Editing a minibinder against a STAS domain-containing protein

The target is a STAS domain-containing protein from the Parcubacteria group.

Target sequence: MNKPTSEIRGRVAVIKFARTTHLGDDTGELLNPVIDECSGTNLRHFVLDVADVGHLNPHGFAIILGALLRAQGVGGNLVLCNANDRIKQFLESAQAPRKLFNYESVEVAVGALS

Starting binder sequence: SSRRRRRERELQEEMEEQAKFVARMAKKFFKQNGGDDKDDLKKFFKFFLRNAPRDMRRALREAIEEVLEEEEEEQ

Predicted complex (target, then binder):
């Protein structure tokens, strides 16, 4: 799996996952270094762009939740964007939309965190 | 200063509240993916803790213990 890319938009870091069938056990090895690099510049707000992700398994979801907790612990937030219908269904079944939001685009997500 | 101490307490309380919510949300997600086995749920939570941010692990461990106690009571 290729490494995610990142882009800073104002006070928000946008992290785009490379094309994959799912995010799972290795999600932390992909995500954490990018978040660490962005946090070194005092960024507290993150958009995870999952447009090219087919599915989240429970381990991938747990890693994303850990990243959410980290961002909230320093007064920021973390959201998703571009989730497909399968991912949306799993987020709804876990009542995740109350705390882990998914937006229809990177631009909407960045606006919500600005 | 007293403002810094108040903000630190507020962040700690928010962290504990979010840890409880997140632990319950992770359990629901795990069970929706066919995970009814209590041993598998415990293994999943060990994975979660091992990969959680270091400064969140105490709050997450406490929240997970509460969730597992609730699971045992349901049986």
């Amino acid at each position: 799996m290729n490494k995610p890319t990142s882009e800073i938009r104002g006070r928000v870091a946008v992290i785009k996952f490379a094309r994959t069938t799912h995010l799972g056990d290795d999600t932390g090895e992909l995500l954490n270094p990018v978040i660490d690099e962005c946090s070194g510049t005092n960024l507290r707000h993150f958009v995870l762009d999952v447009a090219d992700v087919g599915h989240l398994n429970p381990h991938g979801f747990a890693i994303i939740l850990g990243a959410l907790l980290r961002a909230q612990g320093v007064g920021g937030n973390l959201v998703l964007c571009n989730a497909n219908d399968r991912i949306k269904q799993f987020l709804e079944s876990a009542q995740a939309p109350r705390k882990l939001f998914n937006y229809e685009s990177v631009e909407v997500a960045v606006g919500a965190l600005s | 200063s007293s403002r810094r101490r108040r903000r630190e307490r507020e962040l700690q309380e928010e962290m504990e509240e979010q840890a409880k919510f997140v632990a319950r949300m992770a359990k629901k997600f795990f069970k929706q993916n066919g995970g009814d086995d209590k041993d598998d749920l415990k293994k999943f939570f060990k994975f979660f803790l091992r990969n959680a941010p270091r400064d969140m692990r105490r709050a997450l461990r406490e929240a997970i213990e509460e969730v597992l106690e609730e699971e045992e009571e349901e049986q």

All structures and effects described here are model predictions, and none has been checked by experiment.

1. What do Val22Ala in the binder's first helix and Asp55Glu in its third do together? Result: Predicted affinity is higher, and this variant becomes the template, the design that receives further edits. Val22 touched target Leu65 and Leu69, while the smaller alanine reaches only Leu69. Binder position 55 makes no lasting contact either way, so the contacts do not explain the gain.

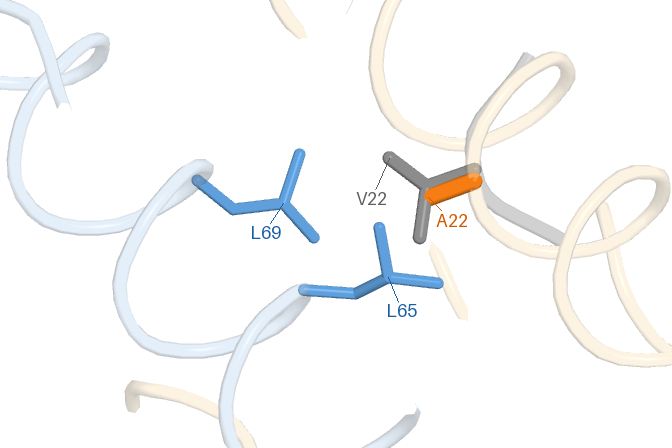
Val22Ala beside target Leu65 and Leu69, with the old side chain in gray, the new one in orange and target residues in blue. Only one of the repeated predictions is pictured each time, with dashes for its possible hydrogen bonds; the text goes by what most predictions agree on, which may be fewer bonds.

2. How does the template respond to Phe44Gln and Phe47Tyr in the second helix? Result: The modelled interaction gets much weaker, with no reliable pose, and both edits are dropped. Phe44 lay against target Pro58, His59 and Ala62, and Phe47 against Asp25, His59 and Ile63. Both replacements add polar groups, which may be costly to bury there.

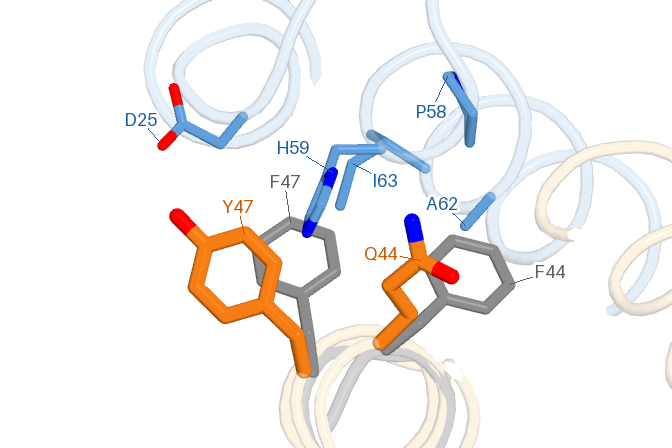
Phe44Gln and Phe47Tyr overlaid on the template's pose, near target Asp25, Pro58, His59, Ala62 and Ile63.

3. What follows from Leu49Ile in the second helix and Ala52Ser in the loop after it? Result: Predicted affinity is about the same, so the template stays. Neither original residue held a steady contact, and the new serine only grazes target Gly66. Binder Pro53 and Leu60 pick up contacts with target Leu69, to no evident benefit.

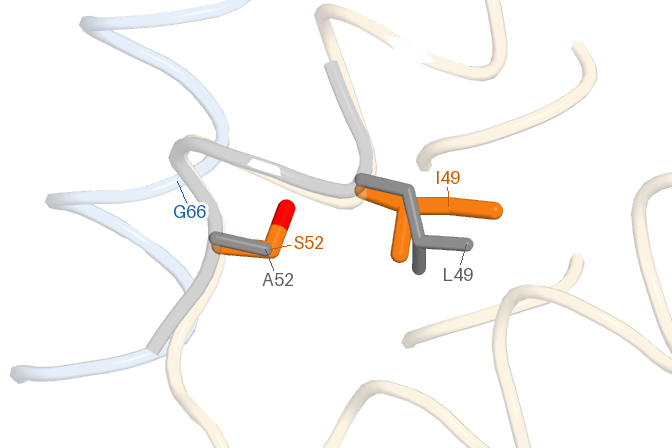
Leu49Ile and Ala52Ser, shown with target Gly66.

4. What is the effect of Met25Gln with Gln32Ala, both in the first helix? Result: The predicted effect is strongly negative, and the pair is discarded. Met25 nestled among target Phe61, Leu65, Ala94 and Ala96, while Gln32 hydrogen-bonded to target Ser93. The variant has no dependable pose, and either the added polarity or the loss of hydrogen bonding could be responsible.

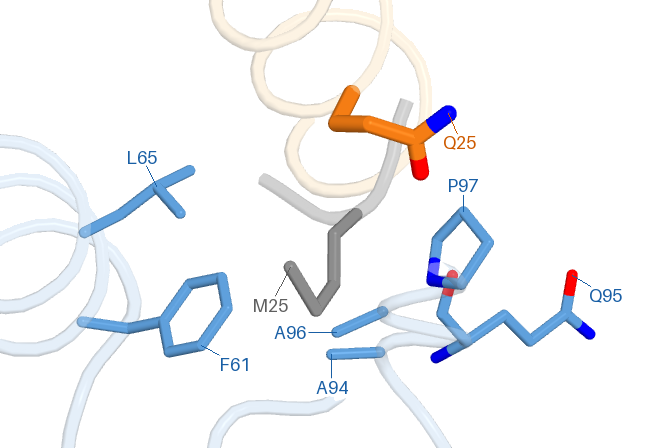
Met25Gln among target Phe61, Leu65, Ala94 and Ala96.

5. How do Ala26Leu and Asn33Asp, also in the first helix, fare? Result: The modelled interaction gets stronger, making this the new template. Ala26 only brushed target Phe61 and Leu65, whereas leucine rests against both and Ala62. Asp33 keeps the asparagine's contact with target Pro58, and binder Gln18 gains a hydrogen bond to target Gln72. Better filling of a nonpolar space is plausible, though neither edit is isolated.

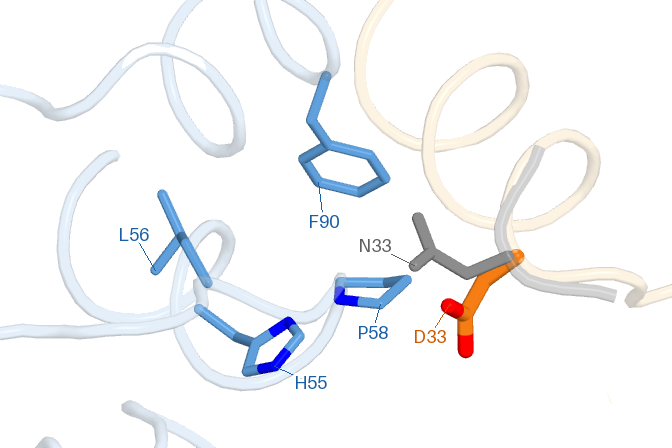
Asn33Asp near target His55, Leu56, Pro58 and Phe90.

6. What happens with Met25Ser in the first helix and Phe48Asp in the second? Result: The pair is expected to hurt badly and is not kept. Met25 covered target Phe61, Leu65 and Ala96, and Phe48 covered Ala62 and Leu65. No convincing pose remains. A short polar side chain and a charged one are probably poor partners for this hydrophobic surface.

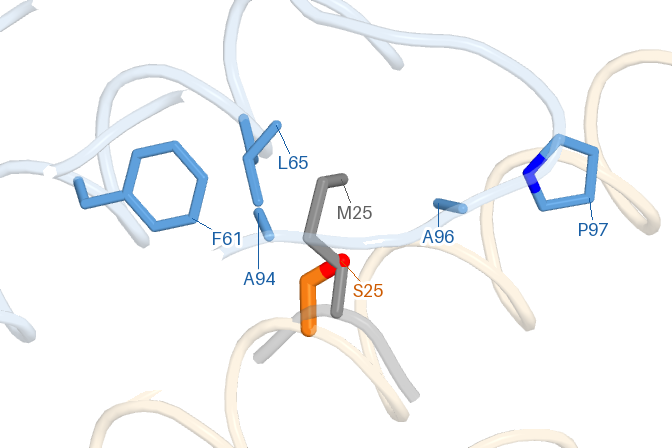
Met25Ser beside target Phe61, Leu65 and Ala96.

7. What comes of Lys28Glu in the first helix with Asn51Asp in the second? Result: Predicted affinity is far lower, the pose becomes uncertain, and the template stands. Lys28 touched target Ala94 and hydrogen-bonded to Gln95, while Asn51 sat against target Ile63. Both edits add negative charge, and Asp51 might be repelled by the target's nearby Asp25, but their effects cannot be separated.

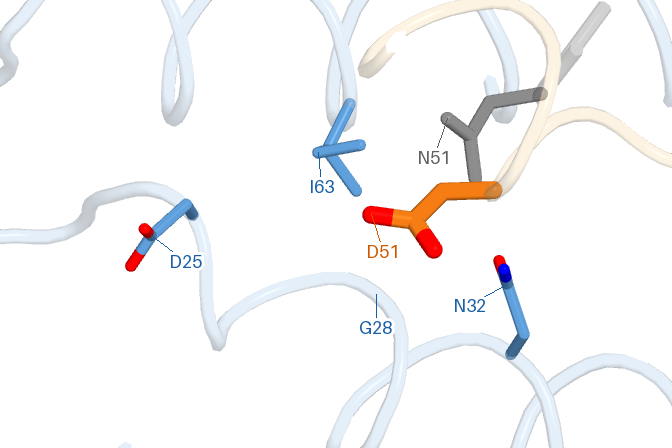
Asn51Asp near target Asp25, Asn32 and Ile63.

8. How does the binder take Leu26Asn together with Phe44Leu? Result: The predicted effect is sharply negative, with no trustworthy pose, and the variant is set aside. Leu26 contacted target Phe61, Ala62 and Leu65, and Phe44 contacted Pro58, His59 and Ala62. One edit puts an amide against nonpolar residues and the other shrinks a hydrophobic side chain. This variant alone cannot tell which matters.

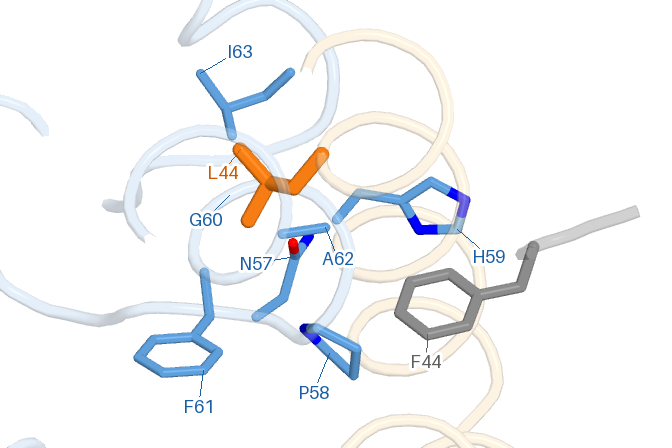
Phe44Leu overlaid on the template's pose, near target Pro58, His59 and Ala62.

9. What does Met25Gln do by itself? Result: The modelled interaction gets much weaker, so methionine stays. Glutamine forms a hydrogen bond to the backbone of target Gln95 but gives up the packing against Phe61, Leu65 and Ala96. Binder Phe47 also loses touch with target Ala62. In this template, the new bond apparently cannot pay for the lost nonpolar contact.

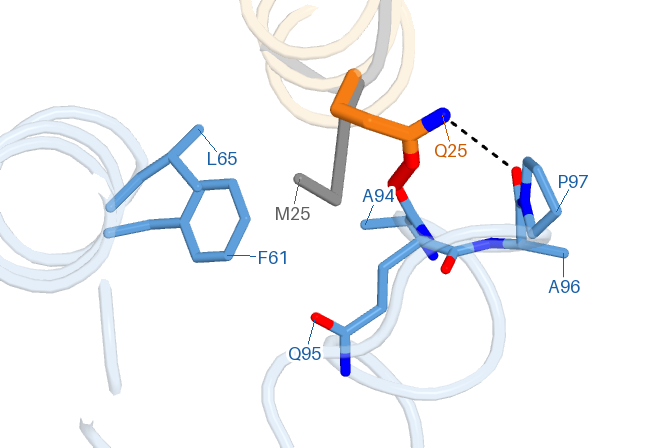
Met25Gln with target Phe61, Leu65, Gln95 and Ala96.

10. And what of Lys28Leu by itself? Result: This edit is expected to hurt considerably, and lysine is retained. Leucine still touches target Ala94, but its side chain cannot form the hydrogen bond to Gln95. That loss, or the reduced reach toward Gln95, may matter in this particular template.

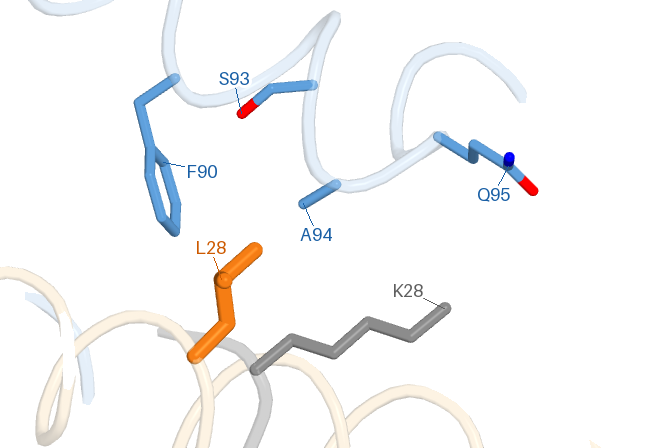
Lys28Leu next to target Ala94 and Gln95.

11. What happens when Phe44Leu is the only edit? Result: Predicted affinity is much higher, and the variant takes over as the template. Leucine keeps the contacts with target Pro58 and His59 but no longer reaches Ala62. Elsewhere, binder Phe29, Pro53 and Gln18 gain packing against target Asn57, Gly66 and Gln72 respectively, while Ala22 and Leu26 lose some. The smaller hydrophobic residue may let the helices settle better. This also points to Leu26Asn as the damaging edit in variant 8.

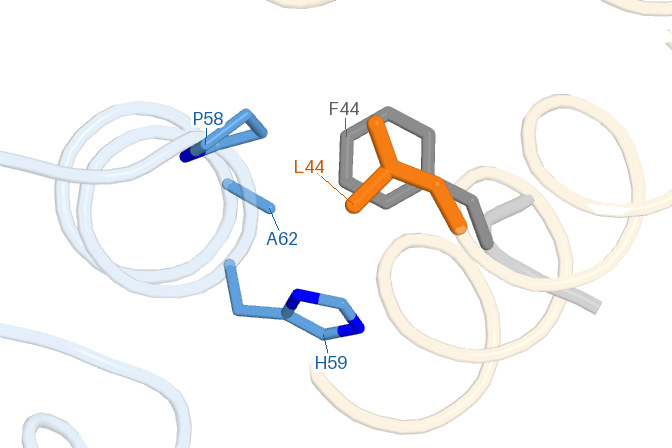
Phe44Leu beside target Pro58, His59 and Ala62.

12. How does Leu26Ile, a swap between isomers, affect the template? Result: Its predicted effect is strongly negative, so leucine remains. Isoleucine keeps target Ala62 and Leu65 and adds Phe61, but binder Gln18, Asp33 and Pro53 lose their packing against target Gln72, Phe90 and Gly66 respectively. Branching close to the backbone may suit the helix less well and shift the wider interface.

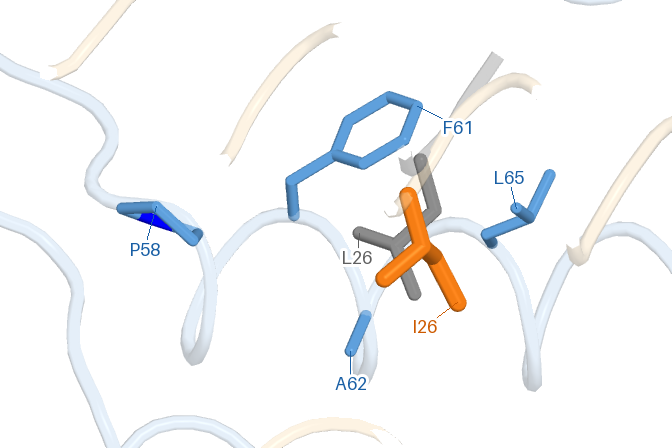
Leu26Ile among target Phe61, Ala62 and Leu65.

13. What do Met25Gln and Lys28Leu do when combined in the current template? Result: The modelled interaction is essentially unchanged, and the pair is not adopted. Gln25 now preserves methionine's contacts with target Phe61 and Ala96, and Leu28 touches target Ala94 and Gln95 without the hydrogen bond. Each edit alone was predicted to hurt before Leu44 arrived, so the new template may hold these positions in place better.

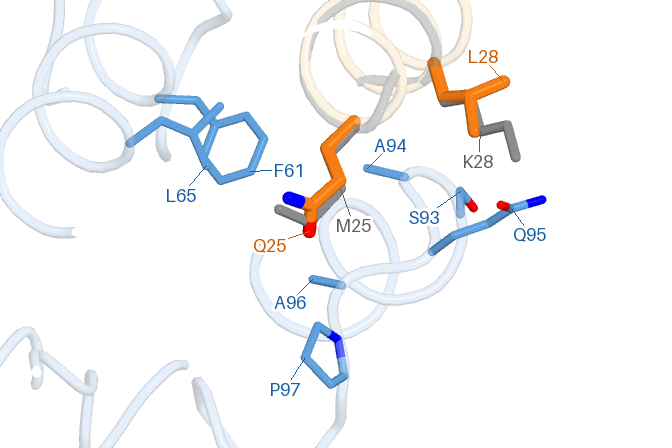
Met25Gln and Lys28Leu near target Phe61, Ala94, Gln95 and Ala96.

14. What about Ala52Ser in the loop with Ala59Pro in the third helix? Result: Predicted affinity hardly moves, and both alanines stay. Neither made a lasting contact. Serine only skims target Gly66 and Leu69, and proline stays clear of the target, although it could strain its helix. Binder Phe21 and Met25 change partners, and Lys28 loses its hydrogen bond, with little net effect.

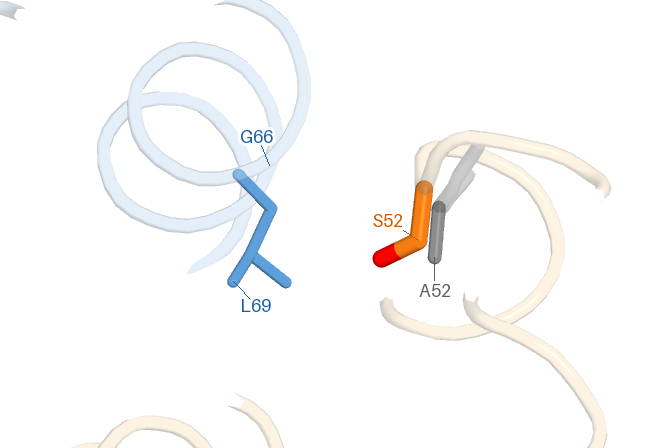
Ala52Ser near target Gly66 and Leu69.

15. How does Phe48Ile in the second helix fare? Result: The modelled interaction gets far weaker, and phenylalanine is kept. The ring spanned target Ala62 and Leu65, while isoleucine reaches only Ala62. Binder Lys28 also loses target Gln95, and Phe29 loses Leu91. This position seems to need reach as well as hydrophobicity.

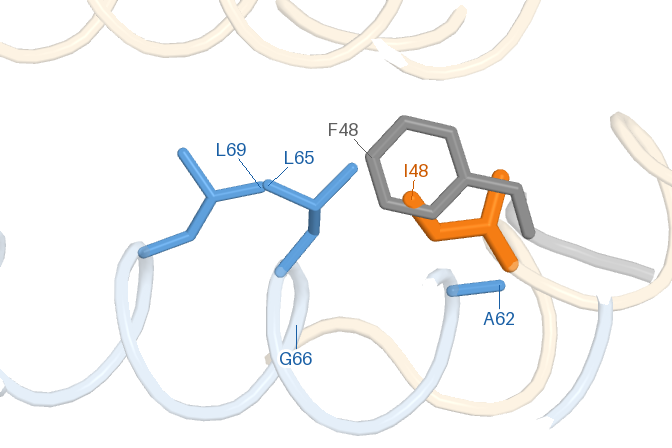
Phe48Ile with target Ala62 and Leu65.

16. What does Lys28Leu do alone, now that the template carries Leu44? Result: The predicted effect is neutral, and the template stays. Leucine gives up the hydrogen bond but, unlike in variant 10, touches both target Ala94 and Gln95. Binder Met25 also gains contact with Gln95. The bond therefore seems dispensable in this setting.

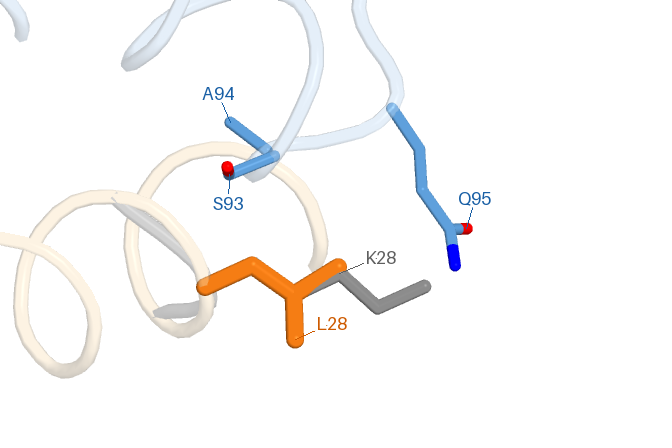
Lys28Leu beside target Ser93, Ala94 and Gln95.

The best design overall is variant 11, carrying Val22Ala, Ala26Leu, Asn33Asp, Phe44Leu and Asp55Glu. Its interface is confidently modelled, and its predicted affinity is much higher than the starting binder's.

Final binder sequence: SSRRRRRERELQEEMEEQAKFAARMLKKFFKQDGGDDKDDLKKLFKFFLRNAPREMRRALREAIEEVLEEEEEEQ

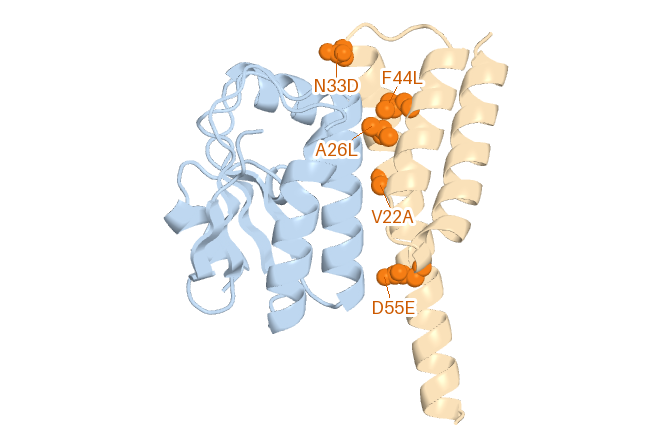
The final complex, with the target in pale blue, the binder in pale orange and side chains that differ from the start as orange spheres.

The predictions favor a binder that covers the target's nonpolar stretch from Pro58 to Leu69 with well-fitted hydrophobic side chains. On the binder, that means leucine at 26 against target Ala62 and Leu65, phenylalanine at 48 spanning the same pair, and leucine rather than phenylalanine at 44 against Pro58 and His59. Binder Phe29, lying between target Pro58, Phe61 and Phe90, and Phe47, over His59 and Ile63, also make broad contact, though neither is tested alone.

Methionine at binder position 25 and lysine at 28 are the safer choices beside the target's Ala94 to Ala96 segment, since replacements are tolerated only in the Leu44 template. At the edge, binder Asp33 hydrogen-bonds to target His55, though its own contribution is unknown. The edits at binder positions 49, 52 and 59 offer no predicted gain. The models argue against isoleucine at 26 or 48, asparagine at 26 and, on the weaker evidence of paired edits, polar residues at 44 and 48 or added negative charge at 28 and 51.